# Side-chain substitutions in a minibinder against UPF0102 protein AC812_14165

The target is UPF0102 protein AC812_14165 from Anaerolineaceae, possibly a single domain of it. Its site runs along a helix, through the following loop and onto a strand.

Target sequence: MAEECVKTYRQQIGAWGESVAANLISAAGYTLIAQNVRTPYGEIDLIAQQGQTMVFFEVKTRSTDDFGNPEEAVDARKVEHLIGAALYFIQQQPNFVGDWRIDLIAIRGRLGQKDPEIEWFENVTN

Starting minibinder, 65 residues: SKESARRLLPILFPIGIQNMENFRKSLEKAEKESPEAKEKVLKHYGSLFKALNKEVEKALKKLNQ

In silico complex, binder last:
């Protein structure tokens, strides 16, 4: 019998945030391609396609229940590694011809909240 | 910033080298398969090298500021 994994609170809030982002992206008309993709250059949270453009999402989630934690900004090193990861992923898609970009989705709320605060920043590498 | 560009270029150059190796192998295989397979490989890698070159150019521009 396989044992069930017990997720930590940070893992649960992160997964919730990624679910919120995936729903938002789908509702905005994007086609979701993949989630939690590992590459030699880092992990990509969400990948979706809008027409001929492949969009790579970093999802940053802050819990309102996580009292006392400092706010985190997307640092330049993460963006640099995400550029590498995106280019690696594109190479692995032999049918893809088109543009690409990296977006940030920032989510603030409590685990399971139905209408959290969301900010969507397009093309954060530009 | 110049610091970001200095960190990014060591990431981009190995990716470019690997992509050239992968392109060569894919093209050799596609040339044995069909003209359609060859065209697909050329279009894919053309787009990929354009994307990589854009990032390299952006980084070099930042170093020259």
């Amino acid at each position: 019998m396989a044992e069930e994994c017990v997720k930590t609170y940070r893992q649960q809030i992160g997964a919730w945030g990624e679910s919120v982002a995936a729903n938002l992206i789908s509702a905005a008309g994007y086609t979701l391609i993949a989630q939690n993709v590992r590459t030699p250059y880092g992990e990509i949270d969400l990948i979706a396609q809008q027409g001929q453009t492949m969009v790579f999402f970093e999802v940053k989630t802050r819990s309102t229940d996580d009292f006392g934690n400092p706010e985190e900004a997307v640092d330049a090193r993460k963006v640099e590694h995400l550029i590498g990861a995106a280019l690696y992923f594109i190479q692995q898609q032999p049918n893809f011809v088109g543009d690409w970009r990296i977006d940030l989705i920032a989510i603030r709320g409590r685990l399971g909240q139905k209408d959290p605060e969301i900010e969507w920043f397009e093309n954060v590498t530009n | 910033s110049k610091e970001s560009a200095r960190r990014l270029l060591p990431i981009l150059f190995p990716i470019g080298i690997q992509n050239m190796e992968n392109f060569r192998k894919s093209l050799e295989k596609a040339e044995k398969e069909s003209p359609e397979a060859k065209e697909k490989v050329l279009k894919h890698y053309g787009s990929l090298f354009k994307a990589l070159n854009k990032e390299v150019e952006k980084a070099l521009k930042k170093l020259n500021q």

Binder helix 1 lies against target Tyr41 and the target helix carrying Glu80 and Gln91. Binder helix 2 covers the target from Gln91 to Trp100. All structures and outcomes here are computed, and none is confirmed by experiment. Each design makes its substitutions in the working design, the best binder so far.

## Along the target helix

Design 1 makes Ile11→Val and Lys43→Gln. Ile11 rests against target Tyr41, Glu80 and His81, while Lys43 grazes target Val97. The binder is now predicted to bind much less readily, and both substitutions are dropped. No reliable pose emerges. Valine, one carbon smaller, may underfill the space at position 11.

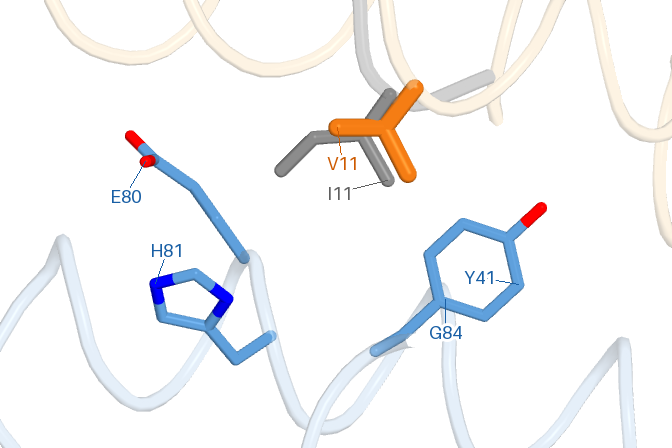
Ile11→Val beside target Tyr41, Glu80 and His81, with the old side chain gray, the new one orange and target residues blue. Only one of the repeated predictions is pictured each time, with dashes for its possible hydrogen bonds; the description keeps to bonds found in a majority of the models.

Design 2 makes Ile15→Leu and Gln18→Glu. Ile15 touches target Tyr41 and Gly84, and Gln18 has no steady partner. Predicted binding is better than that of the working design, so both carry forward. Leu15 keeps Tyr41 and trades Gly84 for target Leu87 and Tyr88, while Glu18 just brushes Tyr41. Leucine branches farther from the backbone, which may help it reach these hydrophobic side chains.

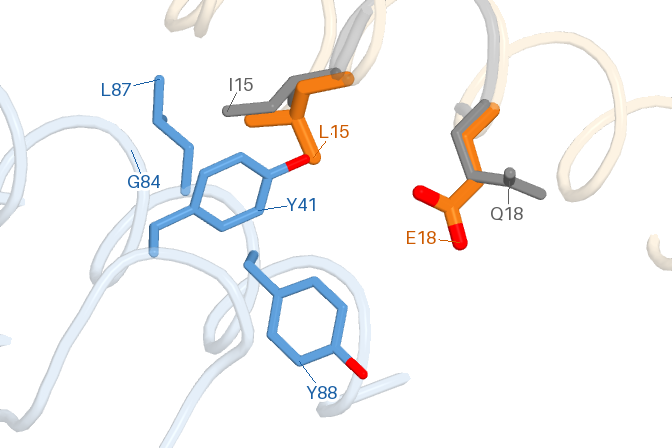
Ile15→Leu and Gln18→Glu with target Tyr41, Gly84, Leu87 and Tyr88.

Design 3 makes Arg7→Ala and Lys58→Ala. Arg7 forms a salt bridge with target Glu80 and lies against the like-charged target Arg77. Lys58 hydrogen-bonds to the backbone of target Thr125. The pair amounts to a large downgrade in predicted binding and is discarded. The binder cannot be placed with confidence, which suggests that the lost polar contacts outweigh any relief from charge repulsion.

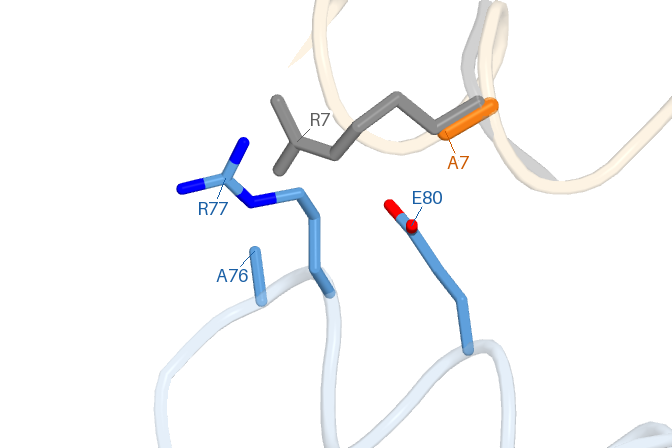
Arg7→Ala with target Ala76, Arg77 and Glu80.

Design 4 makes Ile11→Phe and Leu48→Glu. Ile11 sits against target Tyr41 and His81, and Leu48 against target Ile90 and Gln91. When these enter the working design, modelled binding is greatly weakened, and neither stays. The pose is uncertain. The ring may crowd position 11, or the carboxylate may be costly to bury beside Ile90.

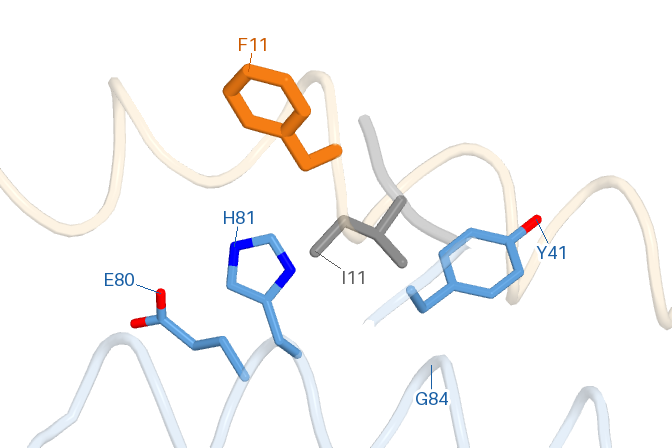
Ile11→Phe, laid onto the earlier design's pose, with target Tyr41, Glu80 and His81.

## From the target helix to Trp100

Design 5 makes Lys43→Ala and Ala51→Leu. Lys43 skims target Val97, and Ala51 touches target Trp100. The binder is now expected to bind more readily, and this becomes the working design. Both positions keep their partners, though binder His44 loses a contact with target Ile90. Leucine plausibly covers more of the indole ring than a methyl group can, but either substitution could contribute.

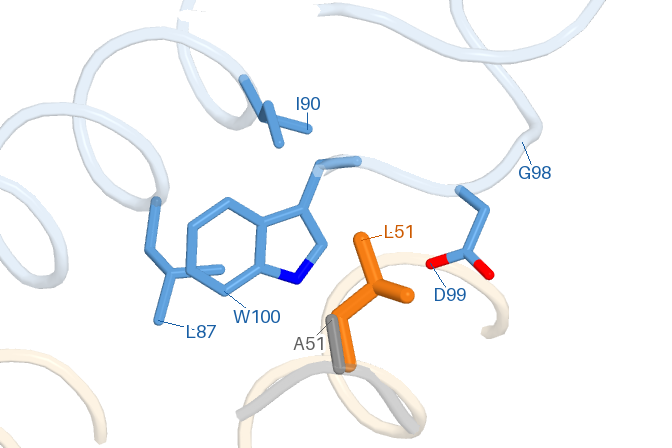
Ala51→Leu with target Leu87, Ile90 and Trp100.

Design 6 makes Leu15→Trp and Lys40→Tyr. Leu15 nestles among target Tyr41, Leu87 and Tyr88, while Lys40 lightly touches target Pro94 and Asn95. Computed binding is far worse than that of the working design, which stands. Trp15 lies against Leu87 and target Gln91, hydrogen-bonding to Gln91 and the Leu87 backbone, and Tyr40 meets Pro94. The pose shifts: binder Lys54 gains a salt bridge to target Asp99, but binder Ser4 loses its hydrogen bond to target Glu80. The bulky indole may push helix 1 out of position.

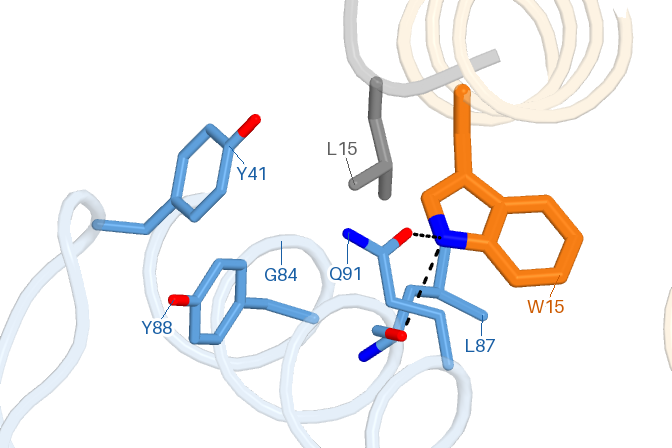
Leu15→Trp with target Tyr41, Leu87, Tyr88 and Gln91.

Design 7 makes Tyr45→His and Ser47→Phe. Tyr45 hydrogen-bonds to target Gln91. Ser47 touches target Val97 and hydrogen-bonds to the backbone of target Gly98. This counts as a downgrade in predicted binding and is not kept. His45 has no steady contact, and Phe47 spreads over target Phe96, Val97 and Gly98 without the backbone bond. The added packing apparently fails to repay the lost hydrogen bonds.

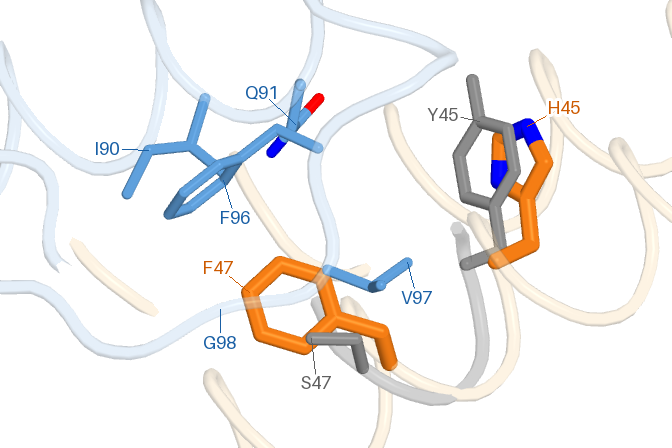
Ser47→Phe and Tyr45→His with target Gln91, Phe96, Val97 and Gly98.

Design 8 makes Leu12→Trp and Ala43→Glu. Leu12 only grazes target Ile83 and Leu87, as Ala43 does target Val97. With both introduced, predicted binding is sharply weakened, and they are set aside. There is no dependable pose to explain why, though a lightly touching position may still lack room for tryptophan.

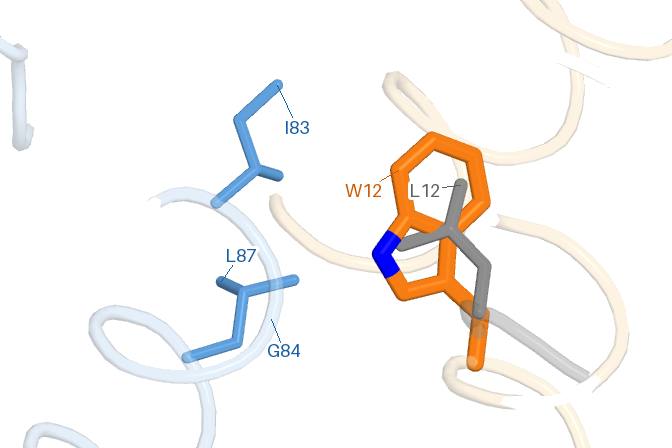
Leu12→Trp with target Ile83, Gly84 and Leu87.

## The Val97 loop and the hydrophobic patches

Design 9 makes Pro35→Glu and Ser47→Asn. Pro35 has no steady target contact, while Ser47 meets target Val97 and bonds to the backbone of target Gly98. The binder is now predicted to bind more readily, and both carry forward. Asn47 preserves those contacts and also packs against Gly98, so its amide may fit the loop more closely. Glu35 stays off the target, although replacing proline could affect helix 2 itself.

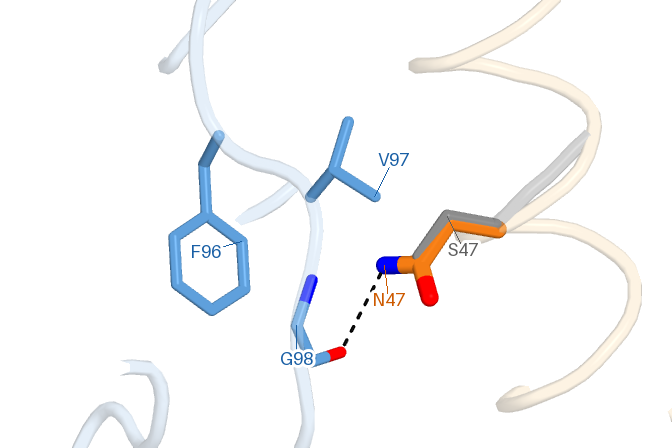
Ser47→Asn with target Phe96, Val97 and Gly98.

Design 10 makes Ile11→Leu and Leu51→Thr. Ile11 contacts target Tyr41, Glu80 and His81, and Leu51 leans on target Trp100. Modelled binding falls far below that of the working design, so neither is retained. Leu11 loses Glu80, Thr51 touches Trp100 and target Leu87, and binder Asn47 stops packing against target Gly98. These modest changes do not fully explain so large a drop. Isoleucine's shape at 11, leucine's nonpolar surface at 51, or both may matter.

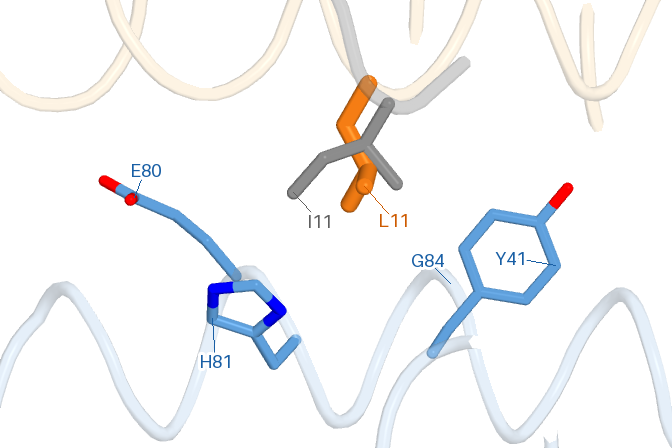
Ile11→Leu with target Tyr41, Glu80 and His81.

Design 11 makes Ala43→Trp and Asn47→Tyr. Ala43 brushes target Val97, while Asn47 fits against Val97 and bonds to the backbone of target Gly98. The pair is a large predicted downgrade to binding and is dropped. Both rings find contacts on the target loop, and Tyr47 keeps the Gly98 bond. However, binder Asn22 and His44 lose their hydrogen bonds to target Gln91, suggesting that bulk here disturbs the neighbouring polar network.

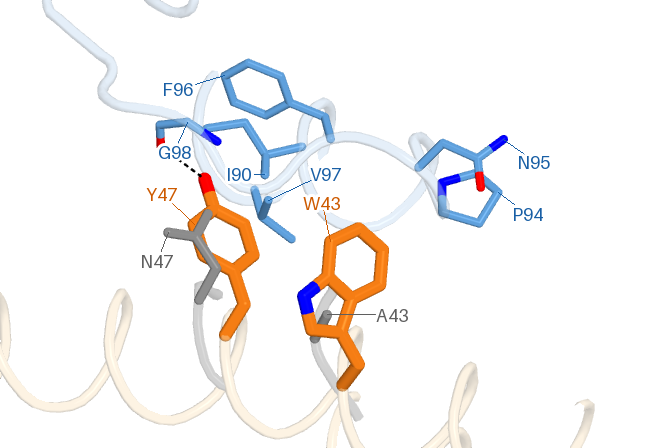
Asn47→Tyr and Ala43→Trp with target Ile90, Asn95, Phe96, Val97 and Gly98.

## The polar contacts at Glu80 and Gln91

Design 12 makes Ser4→Glu and His44→Tyr. Ser4 hydrogen-bonds to target Glu80, and His44 to the backbone of target Gln91, Gln93 and Phe96. When both are introduced, computed binding is severely weakened, and the working design stands. No trustworthy pose results. Glu4 might repel Glu80, and tyrosine probably cannot reproduce histidine's bonding geometry.

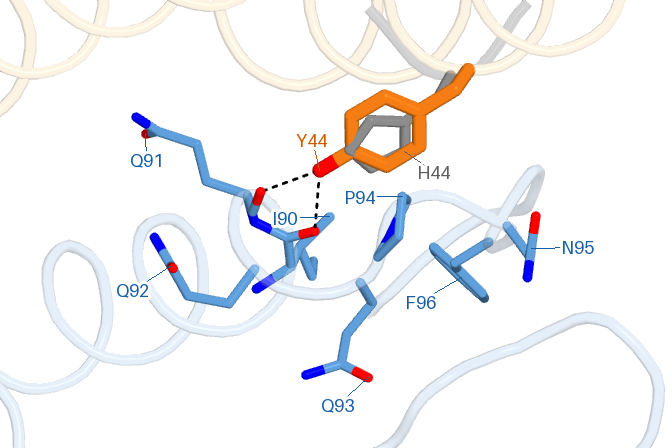
His44→Tyr with target Gln91, Gln93, Pro94 and Phe96.

Design 13 pairs Asn22→His with His44→Tyr. Asn22 hydrogen-bonds to target Gln91, beside the loop backbone held by His44. Predicted binding is far worse than that of the working design, and the pair is discarded. His22 has no steady contact, though binder Asn19 picks up Gln91. Tyr44 bonds to the backbone of target Ile90 and Gln91, giving up the bonds to target Gln93 and Phe96, and binder Ile11 and Leu15 lose some packing. Both Tyr44 designs fare poorly, which points toward histidine, although neither isolates the substitution.

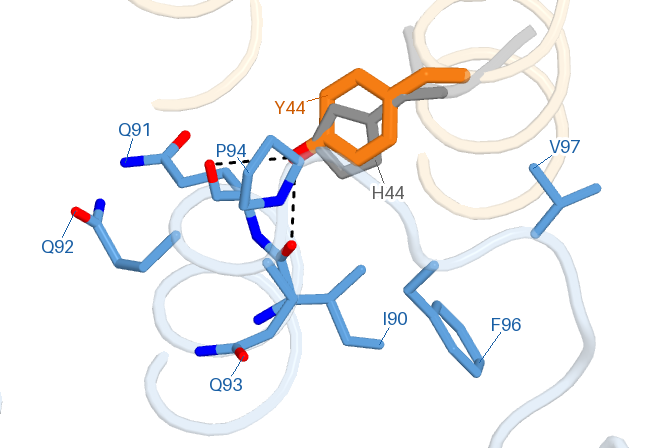
His44→Tyr with target Ile90, Gln91, Gln93 and Phe96.

## Trp100, Tyr41 and the binder's outer positions

Design 14 makes Lys50→Arg and Leu51→Gln. Lys50 has no steady partner, and Leu51 rests on target Trp100. The binder is now expected to bind less readily, so neither stays. Arg50 remains off the target. Gln51 still touches Trp100 and hydrogen-bonds to it and to target Asp99, while binder Asn47 loses packing against target Gly98. The new bonds may not repay the cost of stripping water from an amide.

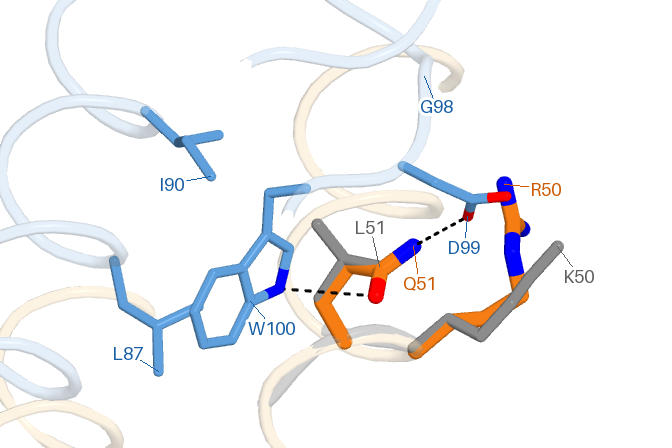
Leu51→Gln and Lys50→Arg with target Gly98, Asp99 and Trp100.

Design 15 makes Ile17→Glu and Arg24→Gln, at helix 1 positions with no steady target contact. The pair is about neutral for predicted binding, and the working design is unchanged. Neither new residue engages the target, which probably explains why the change in charge is tolerated.

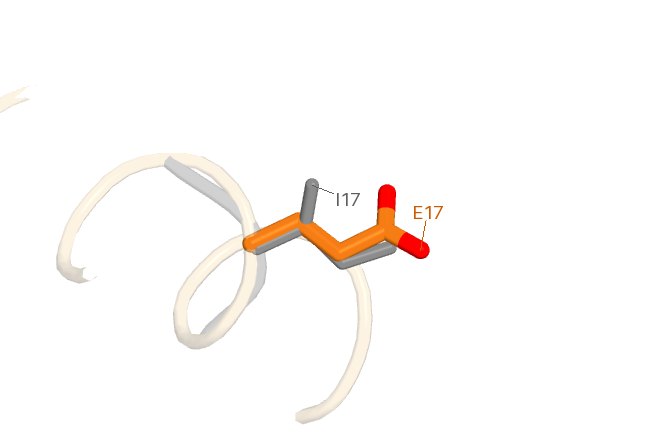
Ile17→Glu, with no target residue close enough to be drawn.

Design 16 makes Leu15→Ile and Leu51→Ala, restoring the starting residues there. Leu15 contacts target Tyr41, Leu87 and Tyr88, and Leu51 contacts target Trp100. When both revert, modelled binding is weakened, so the leucines stay. Ile15 returns to Tyr41 and target Gly84, and Ala51 still touches Trp100. Because binder Glu18 and Ala43 remain in place, at least one leucine appears to help in its own right.

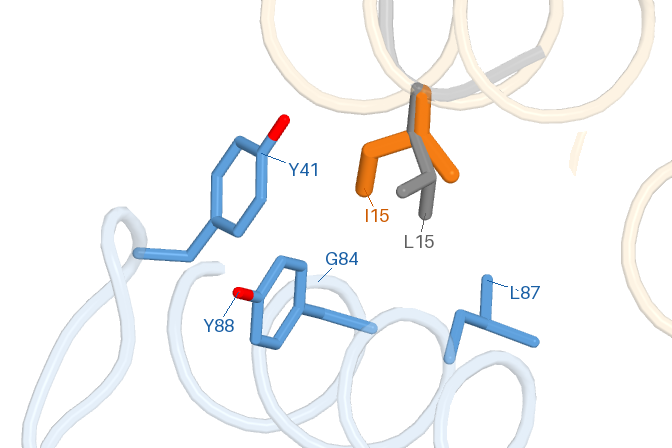
Leu15→Ile with target Tyr41, Gly84, Leu87 and Tyr88.

## The whole interface

The best overall is design 9, with a confidently modelled interface and predicted binding far better than the start. It carries Ile15→Leu, Gln18→Glu, Pro35→Glu, Lys43→Ala, Ser47→Asn and Ala51→Leu.

Final sequence: SKESARRLLPILFPLGIENMENFRKSLEKAEKESEEAKEKVLAHYGNLFKLLNKEVEKALKKLNQ

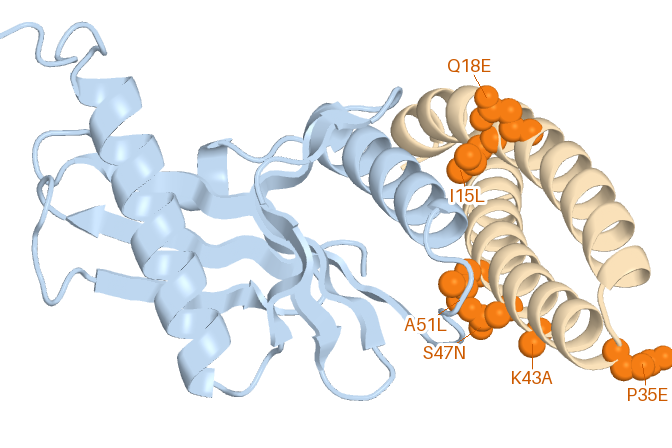
The whole final complex, with the target pale blue, the binder pale orange and side chains that differ from the start as orange spheres.

Since the substitutions come in pairs, preferences at single positions are inferences. The predictions favor a core of medium-sized aliphatic binder residues: Ile11 against target Tyr41 and His81, Leu15 against target Leu87 and Tyr88, Leu48 against target Ile90, and Leu51 on target Trp100. Binder Leu8 and Glu55 also pack against target Ile83, but are untested.

Around that core, they favor well-fitted polar groups. Binder Ser4 and Arg7 pair with target Glu80, binder Asn22 and Tyr45 bond to target Gln91, and binder His44 and Asn47 hold the backbone of the target loop.

The predictions disfavor designs that put large aromatic rings at binder positions 11, 12, 15, 44 or 47, place polar side chains at 48 or 51, reshape Ile11 even conservatively, or remove the partners of target Glu80 and Gln91. Added contacts alone are a poor guide: the favored designs extend their packing while keeping the hydrogen bonds to the target helix and loop backbone.